# A nanobody against a Hymenobacter transposase domain

The surface this nanobody covers consists of two helical stretches and the loops that follow them, with small and nonpolar side chains set among polar ones. It belongs to an IS110-like transposase N-terminal domain-containing protein from an unclassified Hymenobacter. All structures and binding outcomes here come from computation, and none is measured.

Target sequence: MRAASPLTPLKYVVGIDIAKDTFVACFGHIDTSQHLSFGKETTFANTLAGFTALLVWTAKQQVVAAPQWFVVEATGVYYEELAYFLADNAQALSVLLPNKVKHFA

Starting nanobody: EVQLVESGGGLVQAGGSLRLSCVASGITISGHLTAWYRQPPGNERDWVATIYNDDTYYADSVKGRFTVSRDNAKNTLYLQMNSLEPEDTATYYCWDLKYNIWGQGTLVTVSS

Residues are numbered sequentially along each chain, not by an antibody scheme. Every mutation is in the nanobody, and each mutant is made from and compared with the working design, the best one up to that point.

## 1. L33E

Leu33, in CDR1, rests against the target's Leu55. Could L33E weaken the predicted interaction?

Result: Yes, it likely weakens it greatly. The mutant cannot be placed on the target with confidence, so its contacts are unknown. Burying a charged carboxylate against a nonpolar patch is probably too costly.

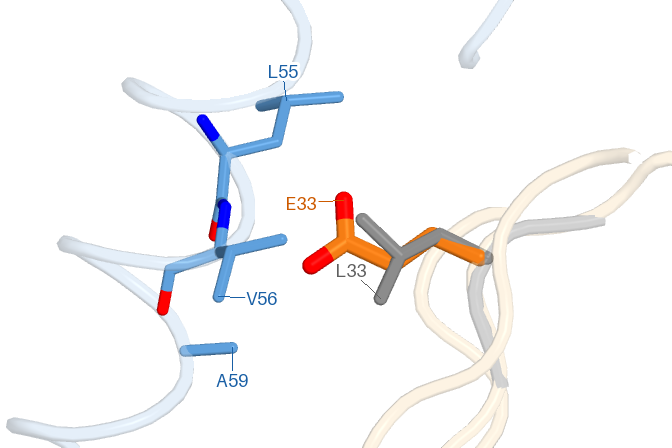
L33E laid onto the earlier pose, with the old side chain gray, the new one orange and target Leu55, Val56 and Ala59 blue. Each close-up shows one of several predicted models, with close polar atoms joined by dashes; the text follows the consensus of the predictions, so the two can differ.

## 2. Y52S

Tyr52, in CDR2, lies against the target's Thr52 and Phe85 and hydrogen-bonds to its Asn89. Is Y52S a predicted improvement over the working design?

Result: No, it is on par, and is not kept. Serine only grazes target Thr52. The contacts do not explain why losing so much costs so little.

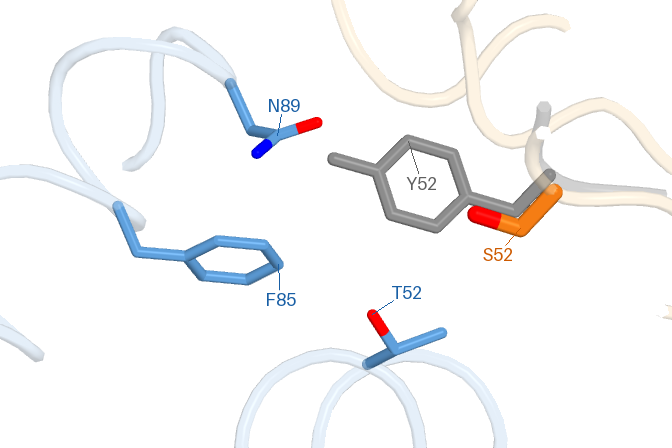
Y52S with target Thr52, Phe85 and Asn89.

## 3. Y52Q

Y52Q replaces the same ring, which spans target Thr52, Phe85 and Asn89, with a flexible amide. Claim: this mutant is a better predicted binder. Agree or disagree?

Result: Disagree; it is predicted to bind worse. Glutamine brushes target Thr52 and Asn89, with no hydrogen bond and no Phe85 contact. Those losses may matter, though serine shares them without a penalty.

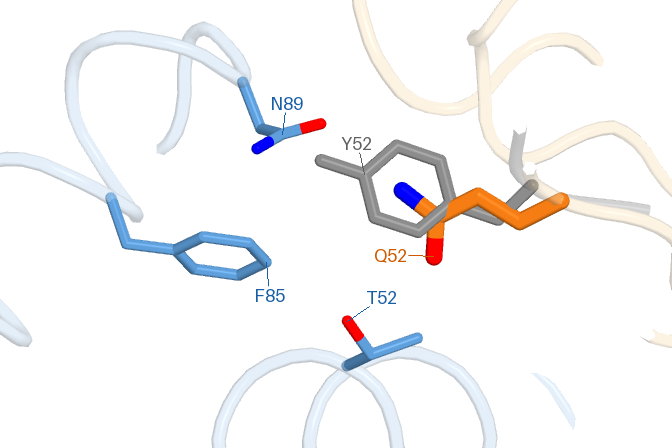
Y52Q with target Thr52, Phe85 and Asn89.

## 4. W95M

Trp95, in CDR3, presses against the target's Ala59 and Gln62. Is W95M expected to bind less or more avidly than the working design?

Result: More avidly, by prediction, and it becomes the working design. Methionine touches both residues only lightly, while the nanobody's Leu33 gains contact with target Val56. A slimmer, flexible side chain may let neighboring residues settle against the helix.

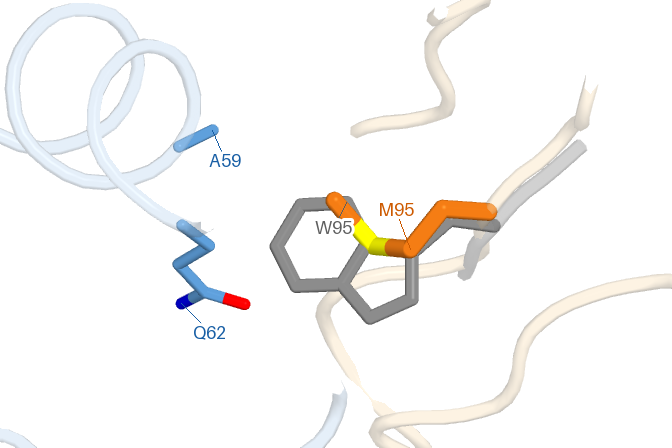
W95M with target Ala59 and Gln62.

## 5. L97M

Leu97, in CDR3, sits against the target's Leu55. Is predicted binding better after L97M, or not?

Result: Not better; about unchanged, so leucine stays. Methionine keeps Leu55, reaches target Ala59 and Gln91, and hydrogen-bonds to Gln91 through its backbone. The added contacts may be offset by the cost of ordering a more flexible chain.

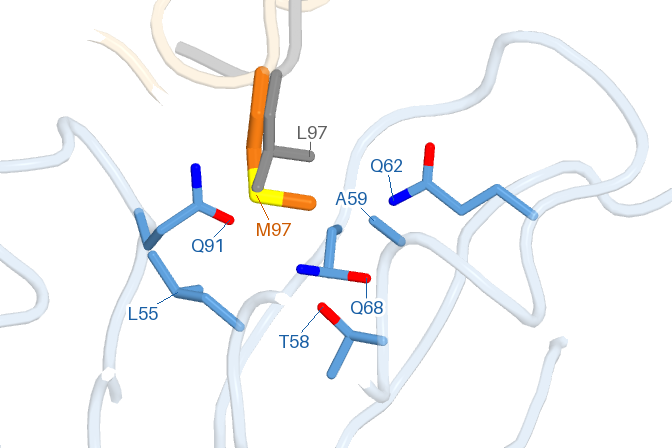
L97M with target Leu55, Ala59, Gln91 and their neighbors.

## 6. Y57I

Tyr57, in CDR2, covers the target's Val56. Could Y57I weaken the predicted interaction?

Result: Yes, it likely does. Isoleucine finds no lasting contact, and the nanobody moves. Its Tyr37 switches a hydrogen bond from the backbone of target Ala59 to that of Val56, its Leu33 trades Val56 for target Thr52, and its Trp47 leaves Lys60. The shorter side chain probably lacks the reach to steady this edge.

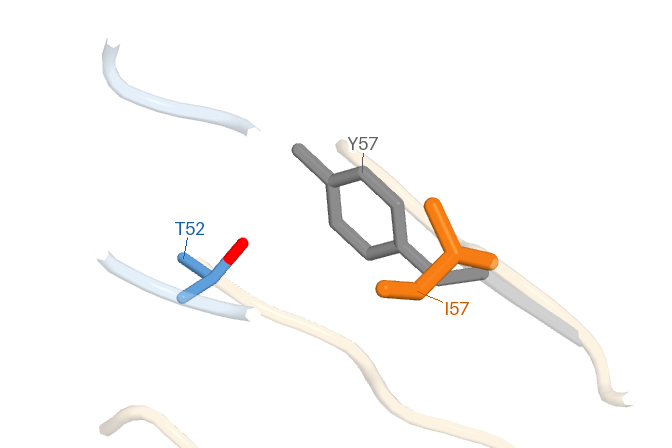
Y57I near target Thr52, with the old binder laid onto the new pose.

## 7. Y52T

In the working design, Tyr52 contacts target Thr52, Phe85 and Asn89, hydrogen-bonding to the last. Is Y52T a predicted improvement?

Result: No, it is a large step backward. The threonine makes no consistent contact and the nanobody repositions, with Leu33, Leu97 and Lys98 losing target Val56, Leu55 and Ala90, respectively. In this design, the ring seems to help hold the wider interface in place.

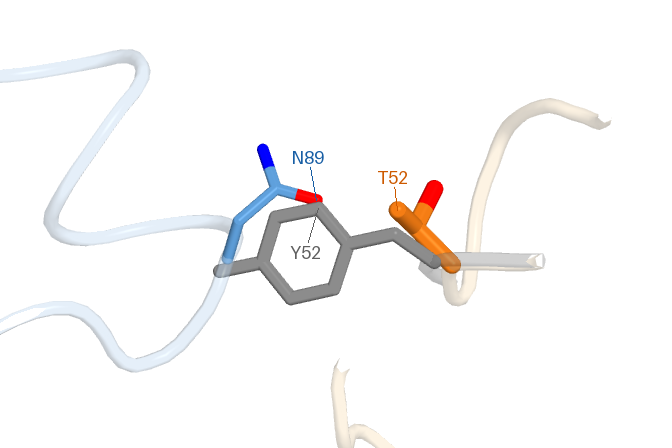
Y52T near target Asn89, with the old binder laid onto the new pose.

## 8. Y52L

Y52L puts a purely nonpolar side chain where tyrosine meets target Thr52, Phe85 and Asn89. Claim: the mutant is a better predicted binder. Agree or disagree?

Result: Disagree; it is predicted to bind far worse. Of the three partners, leucine retains only target Thr52. The nanobody's Asn100 gains packing with Ala66, but its Leu33 loses Val56 and its Leu97 loses Leu55. Nonpolar bulk alone apparently cannot replace tyrosine's length and hydroxyl.

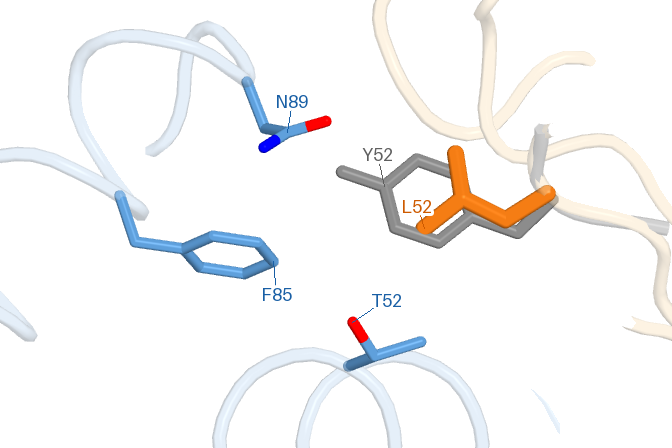
Y52L with target Thr52, Phe85 and Asn89.

## 9. M95Y

Met95 lightly touches the target's Ala59 and Gln62. Is M95Y expected to bind less or more avidly?

Result: Less avidly, by prediction. Tyrosine only skims Gln62, although the nanobody's Leu97 gains target Gln91. Both tyrosine and tryptophan trail methionine, suggesting that a rigid ring fits this space poorly.

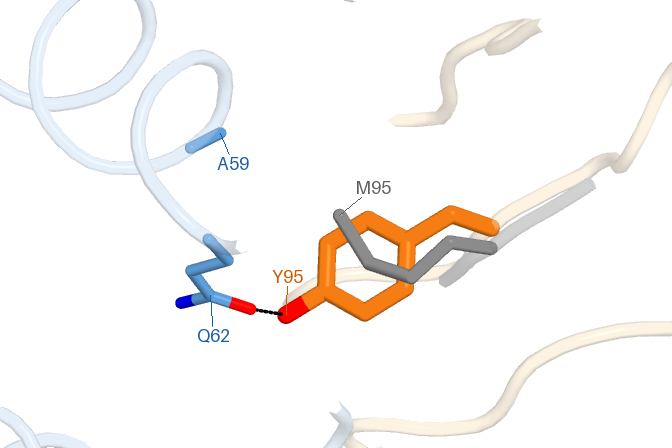
M95Y with target Ala59 and Gln62.

## 10. L33Y

Leu33 now nestles against the target's Leu55 and Val56. Is predicted binding better after L33Y, or not?

Result: It is not; the prediction is far worse, and no reliable binding arrangement emerges. The ring may be too large for the space. Together with the glutamate result, this suggests a site that wants a compact nonpolar residue.

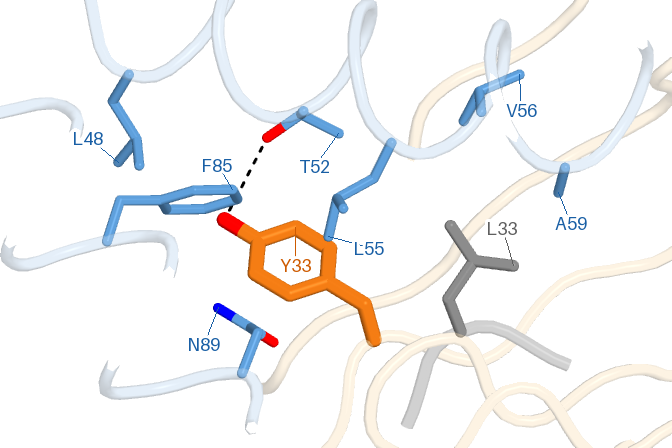
L33Y with target Leu55, Val56, Ala59 and surrounding residues.

## 11. Y52H

Y52H sets a smaller, more polar ring in place of the tyrosine that contacts target Thr52, Phe85 and Asn89. Could it weaken the predicted interaction?

Result: Yes, it likely weakens it greatly. Histidine keeps target Thr52 and Phe85, and the nanobody's Leu97 gains Gln91, but the link to Asn89 disappears. The ring is probably too short to supply tyrosine's hydrogen bond.

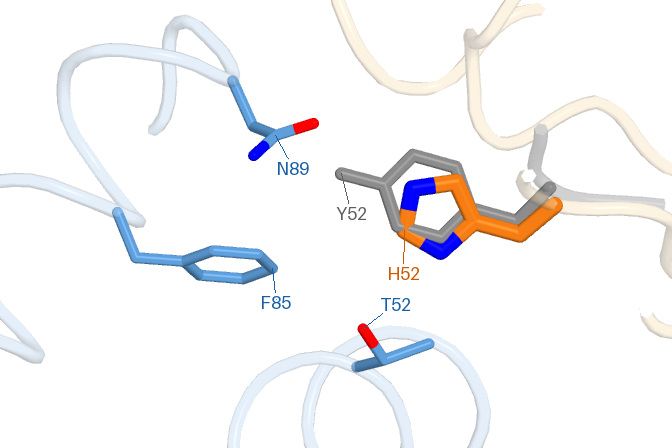
Y52H with target Thr52, Phe85 and Asn89.

## 12. Y52S with Met95 present

Y52S again removes the ring that meets target Thr52, Phe85 and Asn89, this time in a design carrying W95M. Is it a predicted improvement?

Result: No, it is a large step backward, with no trustworthy placement on the target. The same mutation is neutral alongside Trp95. Perhaps tryptophan's own packing makes Tyr52 dispensable, though variability in the predictions could also contribute. An outcome need not transfer from one design to another.

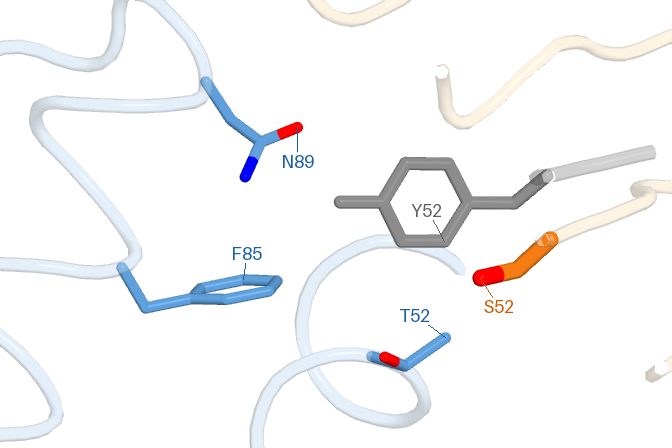
Y52S in the Met95 design, with target Thr52, Phe85 and Asn89.

## 13. L97V

L97V shortens the CDR3 side chain that leans on target Leu55. Claim: this mutant is a better predicted binder. Agree or disagree?

Result: Disagree; it is predicted to bind far worse. Valine loses Leu55 and makes a backbone hydrogen bond to target Gln91. The nanobody's Lys98 gains Asn89, but its Leu33 loses Val56 and its Tyr52 no longer hydrogen-bonds to Asn89. Branching close to the backbone may disturb the loop and its neighbors.

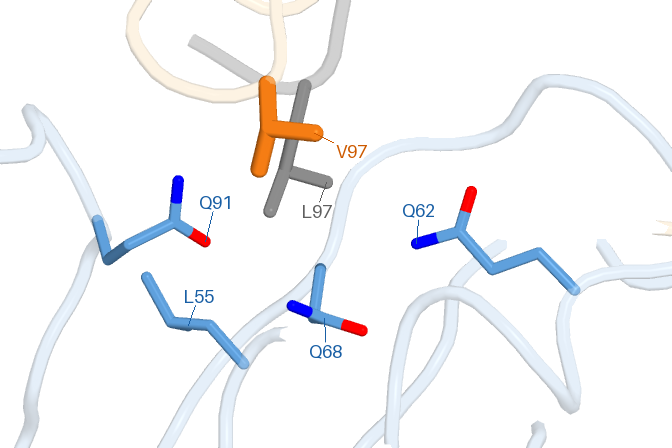
L97V with target Leu55, Gln62, Gln68 and Gln91.

## 14. T50P

Thr50, in CDR2, makes only glancing contact with the target's Val56. Is T50P expected to bind less or more avidly?

Result: About equally, by prediction, so it is not adopted. Proline sits firmly against Val56, and the nanobody slides. Its Asp46 forms a salt bridge with target Lys60, its Leu33 moves from Val56 to target Thr52, and its Tyr37 leaves Ala59 to hydrogen-bond with the Val56 backbone. Gains and losses appear to cancel.

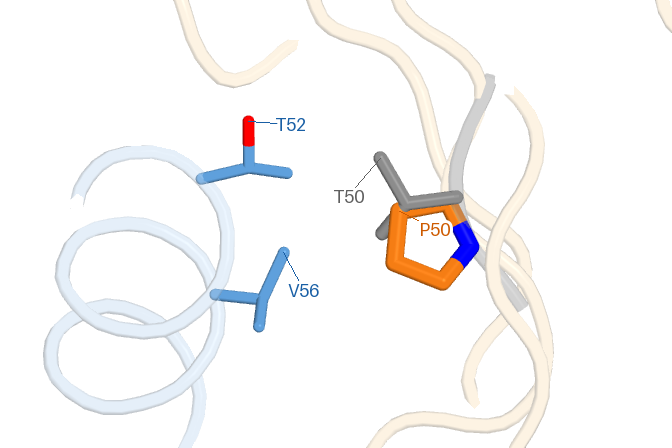
T50P near target Thr52 and Val56, with the old binder laid onto the new pose.

## 15. Y52N

Y52N offers a short amide in place of tyrosine's contacts with target Thr52, Phe85 and Asn89. Is predicted binding better, or not?

Result: It is not; the prediction is worse. Asparagine just grazes target Leu48 and Thr52. The nanobody settles differently, with Leu33 moving from Val56 to target Thr52 and Tyr37 from Ala59 to Val56. The amide can form hydrogen bonds but presumably cannot reach Asn89.

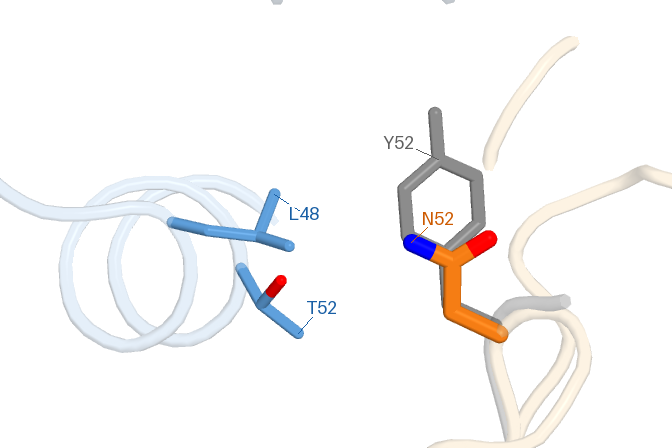
Y52N near target Leu48 and Thr52, with the old binder laid onto the new pose.

## 16. L97N

L97N swaps the leucine against target Leu55 for a polar residue of similar shape. Could it weaken the predicted interaction?

Result: Unlikely; it should stay similar, and leucine is retained. Asparagine gives up Leu55 but hydrogen-bonds to target Gln62. The nanobody's Leu33 takes over packing against Ala59 from Tyr37, and its Lys98 gains Asn89. The new bond may compensate for the lost contact. Unlike valine, none of the tolerated residues here branches at its first side-chain carbon.

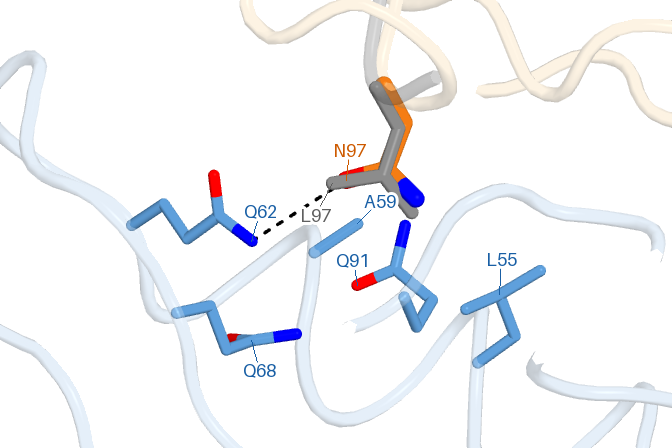
L97N with target Leu55, Ala59, Gln62, Gln68 and Gln91.

## 17. K98H

Lys98, in CDR3, hydrogen-bonds to the backbone of target Asp88 and lies against Ala90. Is K98H a predicted improvement?

Result: Yes, a predicted improvement, and the working design now carries W95M+K98H. Histidine gives up the Asp88 bond but rests against both Asn89 and Ala90. A compact ring may fit this helix end better than a long, mobile, charged chain.

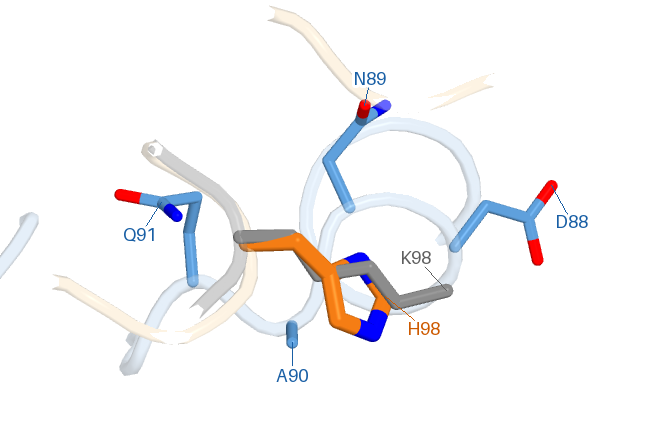
K98H with target Asp88, Asn89, Ala90 and Gln91.

## 18. Y52W

Y52W enlarges the ring that touches target Thr52 and Phe85 and hydrogen-bonds to Asn89. Claim: the mutant is a better predicted binder. Agree or disagree?

Result: Disagree; it is predicted to bind worse. Tryptophan spreads across target Thr52, Leu55, Val56, Phe85 and Asn89, but makes no hydrogen bond. The nanobody's His98 bonds to Asn89 instead and loses Ala90. Broader contact apparently does not make up for tyrosine's fit and hydroxyl.

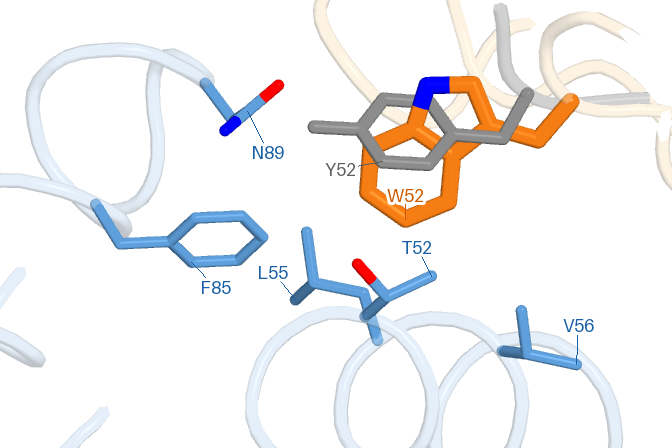
Y52W with target Thr52, Leu55, Val56, Phe85 and Asn89.

## 19. T50I

T50I replaces the threonine that brushes target Val56 with a larger, nonpolar residue. Is the mutant expected to bind less or more avidly?

Result: More avidly, by prediction, and it becomes the working design. Isoleucine lightly touches target Val56, Ala59 and Lys60, while the nanobody's Tyr52 gains Leu55. It probably fills space beside the helix without the displacement seen with proline.

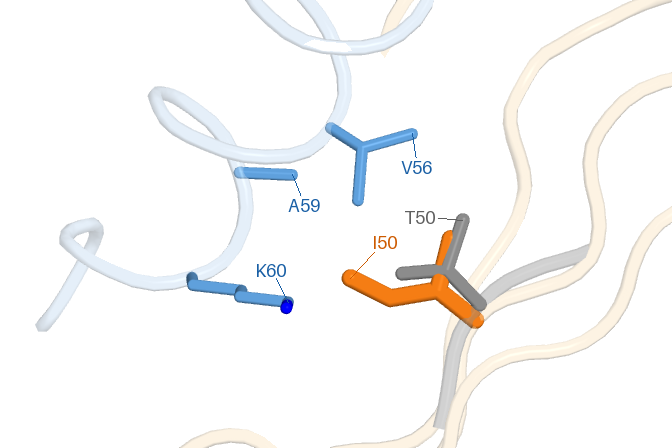
T50I with target Val56, Ala59 and Lys60.

## The final design

The best design is T50I+W95M+K98H. It is predicted to bind far better than the starting nanobody, and its interface is modelled with confidence.

Final sequence: EVQLVESGGGLVQAGGSLRLSCVASGITISGHLTAWYRQPPGNERDWVAIIYNDDTYYADSVKGRFTVSRDNAKNTLYLQMNSLEPEDTATYYCMDLHYNIWGQGTLVTVSS

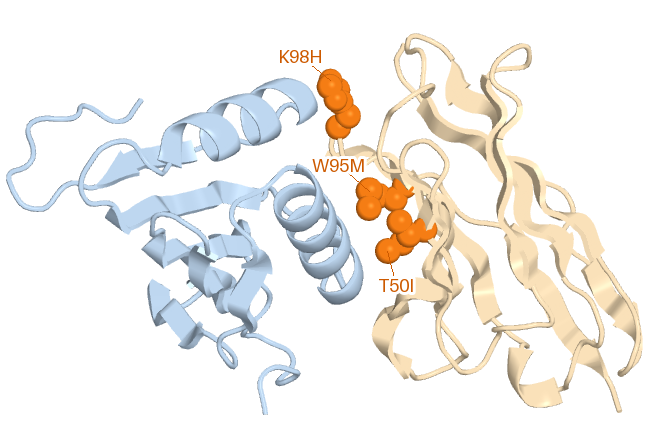
The final complex, with the target pale blue, the nanobody pale orange and the side chains that differ from the start as orange spheres.

## What this target wants

The predictions favor nonpolar coverage of the target's Leu55, Val56 and Ala59. The nanobody supplies it through a compact leucine at position 33, supported by Tyr57 and Leu97. At position 52 they favor tyrosine, which joins ring packing against target Thr52, Leu55 and Phe85 with a hydrogen bond to Asn89.

Around this core, the predictions prefer isoleucine at nanobody position 50, flexible methionine at 95, and histidine at 98, against target Asn89 and Ala90. Position 97 accepts methionine or asparagine without gain. The nanobody's Tyr37 and Asn100 hydrogen-bond to the target backbone at Ala59 and Ala66, while its Arg45, Trp47 and Trp102 contact Val63, Lys60 and Ala65. These five positions are never mutated, so their importance is untested.

The predictions argue against glutamate or tyrosine at nanobody position 33, large rings at 95, isoleucine at 57, valine at 97, and replacing Tyr52 once Met95 is present. They favor side chains that fit alongside their neighbors over those that simply touch more of the target.